# A minibinder interface on a Paenibacillus universal stress protein

The target is a nucleotide-binding universal stress protein of the UspA family from Paenibacillus. Its binding site comprises the edge of a β-sheet, the helix alongside it and the loops at either end of that helix, with a glutamate from another helix at the margin.

Target sequence: MIYSKIVVAYDGSEISEKALDSAIKLAKLNHFSNLEIIHVIHIPKYVVGEAVYIPPVEINTDYSDHIVAQIQQSLLNLTNTHIEIRQGSPAQTILDYAEEVSADLIVIGSRGLNAISEFILGSVSHNVVQHAKIPVLVVK

Starting minibinder, 85 residues: DDDGDGDVTLEVDEEGNKIIVRVFIDGKEVATLELSEKDKDKIVKLLSVDIDDDQVWFKVRIGNRLSYFNSSDKNYVEFVIEALR

All structures and binding effects described here are computed, not measured.

In the starting model, binder strand 6 pairs with the target strand running from T81 to I85, while binder strand 5 faces the adjacent helix and loops. Each mutant is made from, and compared with, the best binder so far, called the template. Its edits are carried forward only if it improves on that template.

## The binder helix and the paired strands

The edit F79Y is predicted to be neutral. This position lies in the binder's helix, where neither phenylalanine nor tyrosine makes lasting contact with the target, so the added hydroxyl has no evident partner across the interface.

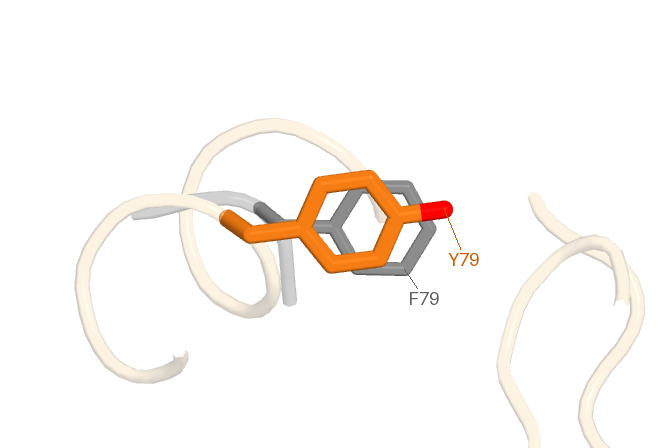
Binder edit F79Y, with no target residue near enough to draw; close-ups show the old side chain in gray, the new one in orange and target residues in blue. Dashes in these pictures mark polar contacts in a single prediction; only those that persist from model to model count as bonds in the text.

N70A, on strand 6, is expected to hurt. The asparagine hydrogen-bonds to the backbone of target L78, N80 and T81, bonds further with T81 and rests against target T79. Alanine retains only the main-chain pairing with T81. The loss probably arises because a methyl group gives up the hold on this loop and offers nothing in exchange.

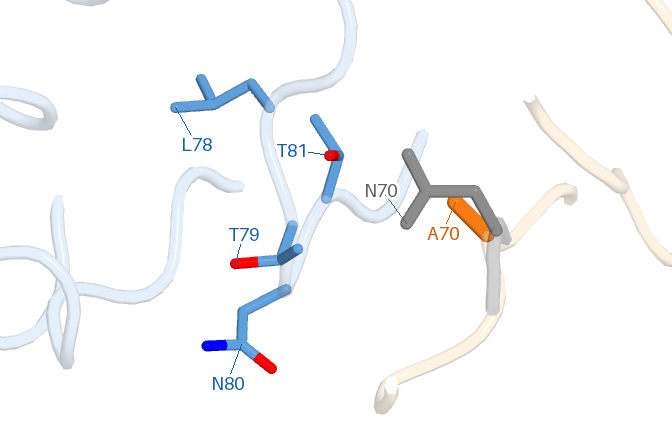
Binder edit N70A beside target L78, T79, N80 and T81.

## The acidic margin and the central sheet

Combining S36R with L47F gives a large predicted loss. In the template, the binder's loop residue S36 hydrogen-bonds to target E100, and L47 on strand 4 grazes target T61. The mutant cannot be placed reliably on the target, so its contacts are unknown. Both replacements add bulk, which may be hard to accommodate, but their effects cannot be separated.

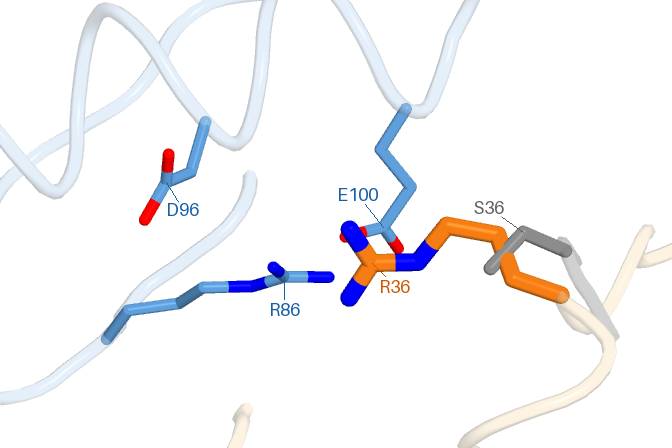
Binder edit S36R, overlaid on the template's pose, with target R86, D96 and E100.

The mutant carrying K38R and S67D is predicted to be strongly deleterious. Binder K38, in a loop, only brushes target E100, whereas S67 on strand 6 hydrogen-bonds to target H82 and E84. No dependable arrangement emerges for the new complex. Repulsion between the introduced aspartate and target E84 is a plausible cause, although K38R may contribute.

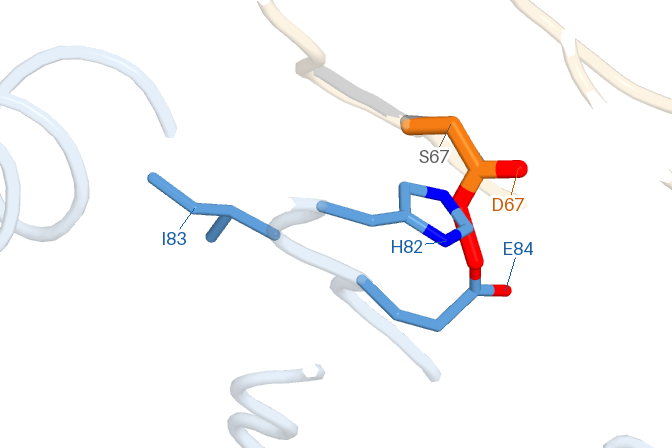
Binder edit S67D opposite target H82, I83 and E84.

R61M together with S67R is expected to hurt. On strand 5, binder R61 forms a salt bridge with target E58 and a hydrogen bond to the backbone of target I59, and methionine keeps neither. The new R67 exchanges the serine's hydrogen bonds for salt bridges to target E36 and E84 and a hydrogen bond to target Y97, while staying against H82. Nearby contacts shift both ways, with binder L66 reaching target I85 and binder L33 leaving target H82. The new salt bridges apparently do not make up for what the pair of edits disturbs.

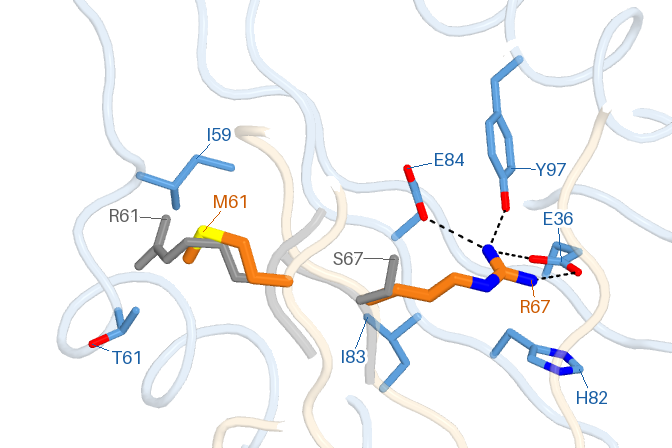
Binder edits R61M and S67R among target E36, I59, T61, H82, E84 and Y97.

A large predicted loss follows from L47F with K59E. Binder K59, on strand 5, ordinarily forms a salt bridge with D65 in the target helix, while binder L47 lies at the fringe of target T61. The mutant's position on the target is uncertain. Charge reversal would turn the attraction to D65 into repulsion, but L47F is never tested alone and could share the responsibility.

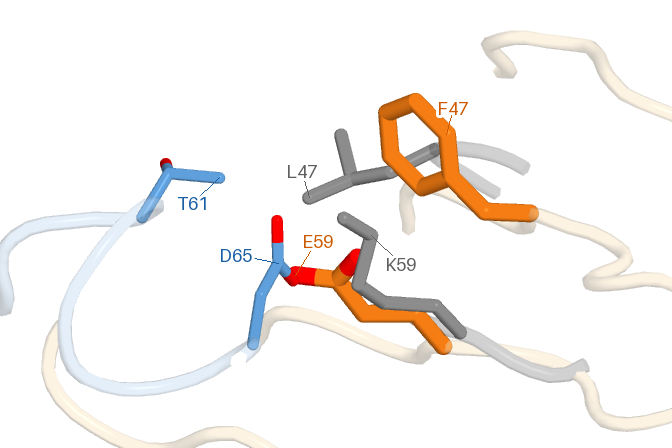
Binder edits K59E and L47F near target T61 and D65.

## The loops flanking the target helix

Q55R paired with L66I is predicted to be deleterious. Binder Q55, on strand 5, hydrogen-bonds to the backbone of target L75 and L78. Arginine bonds to the backbone of target Q72 instead, still touching target L76. On strand 6, isoleucine preserves the leucine's main-chain bond to target I85 and its contact with target T61, but no longer reaches target I59. Binder N64 also loses its backbone bond to I59. A looser hold on both flanking loops may therefore explain the result.

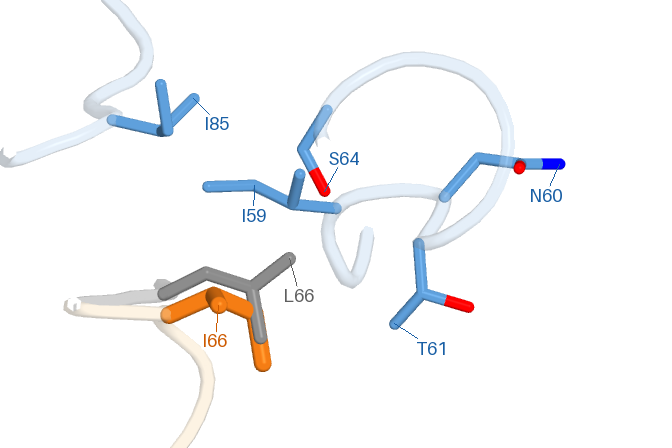
Binder edit L66I with target I59, N60, T61, S64 and I85.

D52K paired with N70P is predicted to be beneficial. On strand 4, D52 has no persistent partner, whereas the longer lysine hydrogen-bonds to target Q72. Proline at binder position 70 stays against target T79 but surrenders the asparagine's hydrogen bonds, including the main-chain bond to target T81. Those bonds are thus dispensable in this context, despite the result for N70A. The proline ring may supply a fit and rigidity that alanine lacks, or the lysine may outweigh a cost at position 70. Neither edit can be credited alone, and both enter the template.

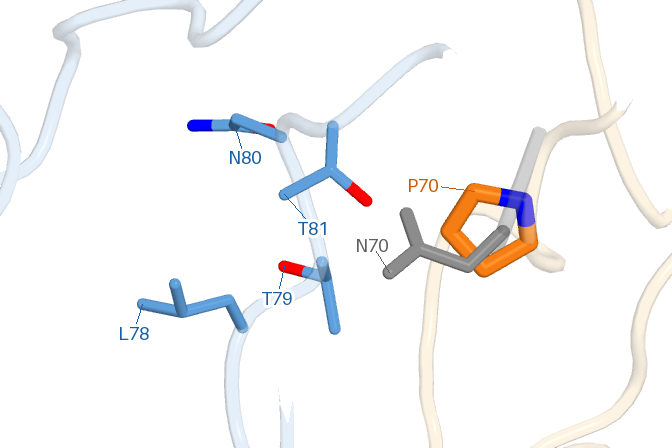
Binder edit N70P beside target L78, T79, N80 and T81.

## Around target H82 and E100

L33F, on strand 3, is expected to hurt considerably. Leucine lies against target H82, but phenylalanine finds no stable contact with the target. Binder K52 also trades its hydrogen bond to target Q72 for simple contact, and gains elsewhere, including a hydrogen bond from binder S36 to target E100, do not compensate. The larger, rigid ring probably fits poorly in the space that leucine occupies.

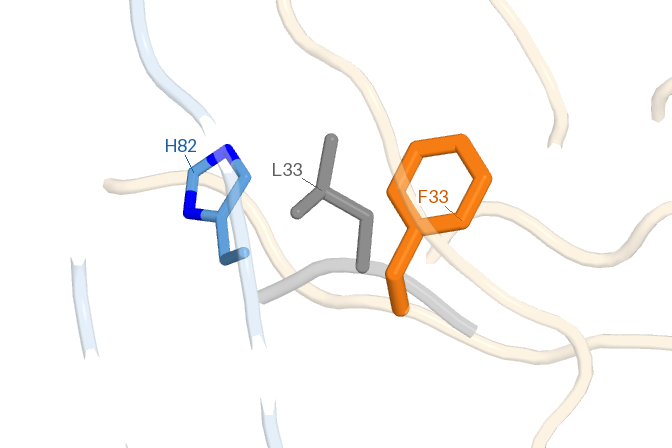
Binder edit L33F and target H82.

The single edit S36K brings a large predicted loss. Both serine and lysine touch target E100, and no salt bridge appears despite the complementary charges. The contacts do not explain the size of the effect. Taken with the earlier mutant containing S36R, it suggests that this binder loop is ill suited to a long, positive side chain at position 36.

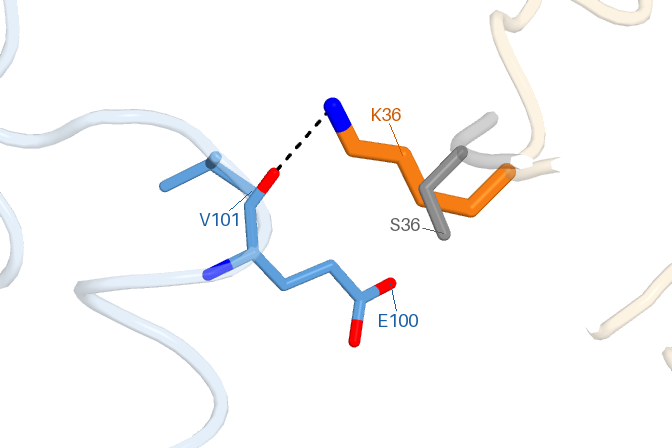
Binder edit S36K near target E100 and V101.

Introducing L33Y and P70R together is predicted to be strongly deleterious. Tyrosine maintains the leucine's contact with target H82 and adds a hydrogen bond to it. Arginine abandons the proline's contact with target T79 and bonds to target T81 and the backbone of L75 and L78, while binder Q55 loses its own bond to L78. The arginine may be displacing Q55, and an aromatic ring at position 33 may be costly, as L33F suggests. Additional modelled hydrogen bonds do not by themselves make a better design.

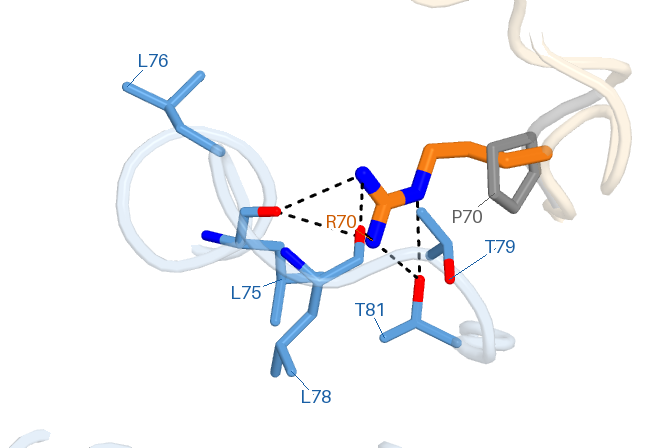
Binder edit P70R with target L75, L76, L78, T79 and T81.

## The middle of the interface

K59N is expected to hurt. The lysine's salt bridge to target D65 gives way to a glancing contact, presumably because asparagine is shorter and uncharged. Binder K52 and R61 also lose hydrogen bonds, and binder L66 parts from target T61. Because this edit is made alone, it supports the value of a positive charge here more directly than the mutant containing K59E does.

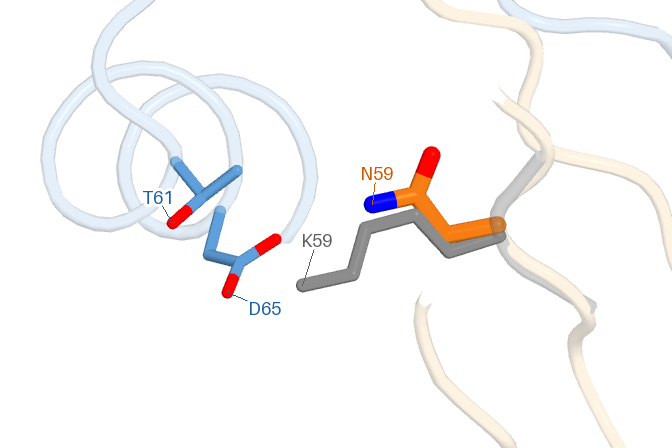
Binder edit K59N facing target T61 and D65.

For R65E, on strand 6, the predicted loss is large. The arginine lies across target E84 and R86, forming a salt bridge with the former while sitting close to the like charge of the latter. Glutamate could in principle pair with R86, yet the mutant has no well-defined bound position. A likely interpretation is that attraction to E84 matters more than relief of the repulsion from R86.

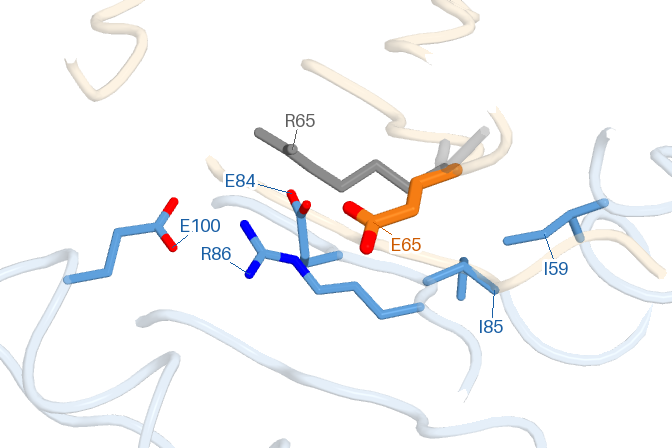
Binder edit R65E, overlaid on the template's pose, with target I59, E84, I85, R86 and E100.

L66F leaves predicted binding essentially unchanged. Phenylalanine keeps the leucine's contacts with target I59 and T61 and the main-chain bond to target I85, although it no longer nestles against I85. Binder K59 gains a hydrogen bond to target T61, while binder R61 loses its bond to target I59. These exchanges seem to balance, and the template retains leucine.

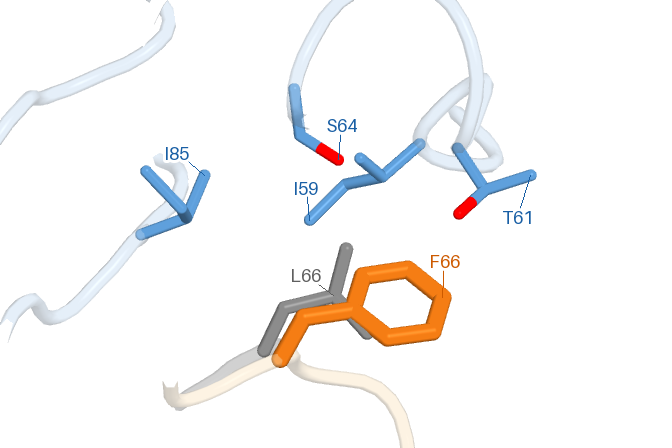
Binder edit L66F with target I59, T61, S64 and I85.

## The binder's periphery and its contact strands

D5S yields a predicted gain. The position lies in the binder's acidic N-terminal loop, and neither side chain engages the target consistently. Elsewhere, binder K52 exchanges its hydrogen bond to target Q72 for contact with target A69, which offers no clear explanation. Removing a negative charge might ease long-range repulsion from a site rich in acidic residues, but this is conjecture. D5S joins D52K and N70P in the template.

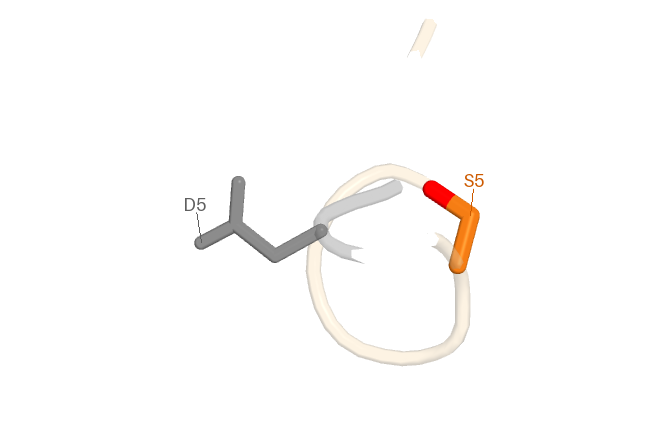
Binder edit D5S, with the previous binder overlaid on the new pose and no target residue near enough to draw.

R61W combined with S67A is expected to hurt severely. The edits remove the charge that binder R61 presents to target E58 and the hydroxyl that binder S67 offers to target H82 and E84. The resulting complex is too uncertain for new contacts to be assigned. Losing polar anchors on both strands is a reasonable explanation, though the bulk of tryptophan may also matter.

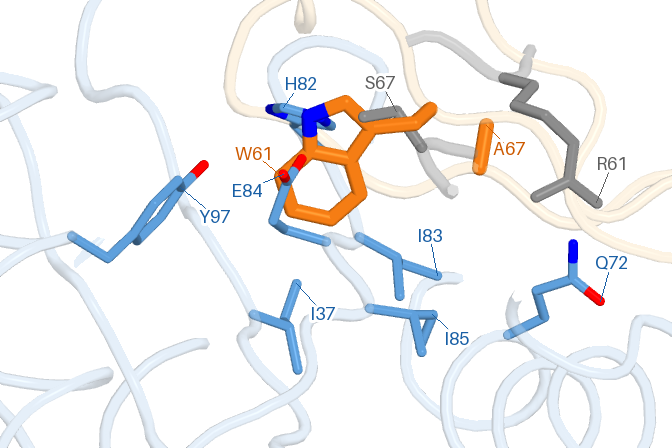
Binder edits R61W and S67A, overlaid on the template's pose, with target residues including Q72, H82, I83, E84 and I85.

A31G with Q55K produces a large predicted loss. Position 31, on strand 3, has no sustained contact with the target before or after. Lysine at position 55 keeps the glutamine's bond to the backbone of target L78, adds another to target L75 and touches target L76, while binder P70 loses contact with target T79. These changes hardly account for the outcome. Glycine generally destabilizes β-strands and may weaken the binder's fold, but its effect is not isolated here.

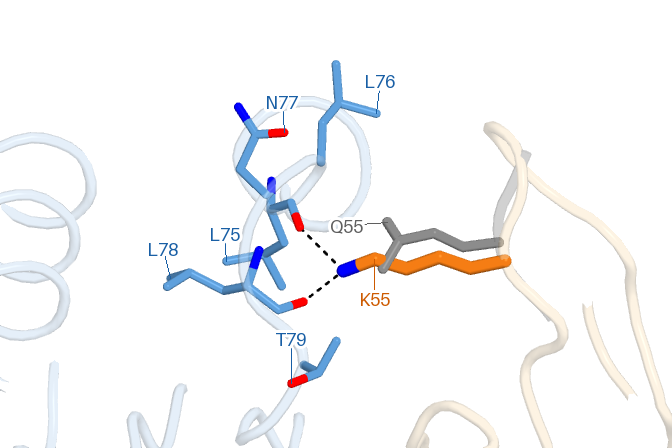
Binder edit Q55K beside the target loop from L75 to T79.

## What the target asks of a binder

The best design carries D5S, D52K and N70P, which together give a large predicted gain over the starting sequence.

Final sequence: DDDGSGDVTLEVDEEGNKIIVRVFIDGKEVATLELSEKDKDKIVKLLSVDIKDDQVWFKVRIGNRLSYFPSSDKNYVEFVIEALR

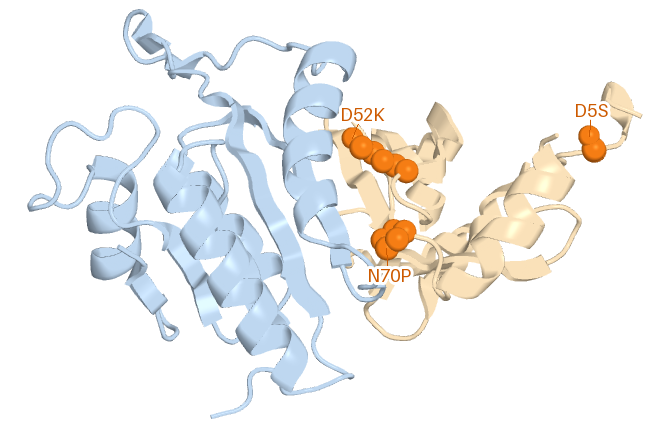
The final complex, with the target in pale blue, the binder in pale orange and the side chains changed by D5S, D52K and N70P as orange spheres.

The confidently modelled final interface rests on strand pairing, with binder L66 and Y68 bonded to the main chain of target I85 and I83. Binder W57 and Y68 cover the largely hydrophobic surface between the target's helix and strand, although neither is tested by an edit.

Around this core, the predictions favor positive side chains at binder positions 59, 61 and 65, opposite target D65, E58 and E84, and a small hydroxyl-bearing residue at 67. The evidence for 59 and 65 includes single edits, whereas that for 61 and 67 comes only from pairs. They also favor leucine at 33, serine at 36 and glutamine at 55, and accept either leucine or phenylalanine at 66. Lysine at 52 and proline at 70 are favored as a pair, and serine is preferred to aspartate at 5.

The predictions argue against acidic residues facing target D65 or E84, aromatic rings at binder position 33 and long basic side chains at 36. More tentatively, since these appear only alongside other edits, they disfavor phenylalanine at 47, glycine at 31 and basic residues at 55, 67 or 70. Positive charge is thus expected to help at particular positions, and the mere presence of a nearby target carboxylate is not enough to justify it.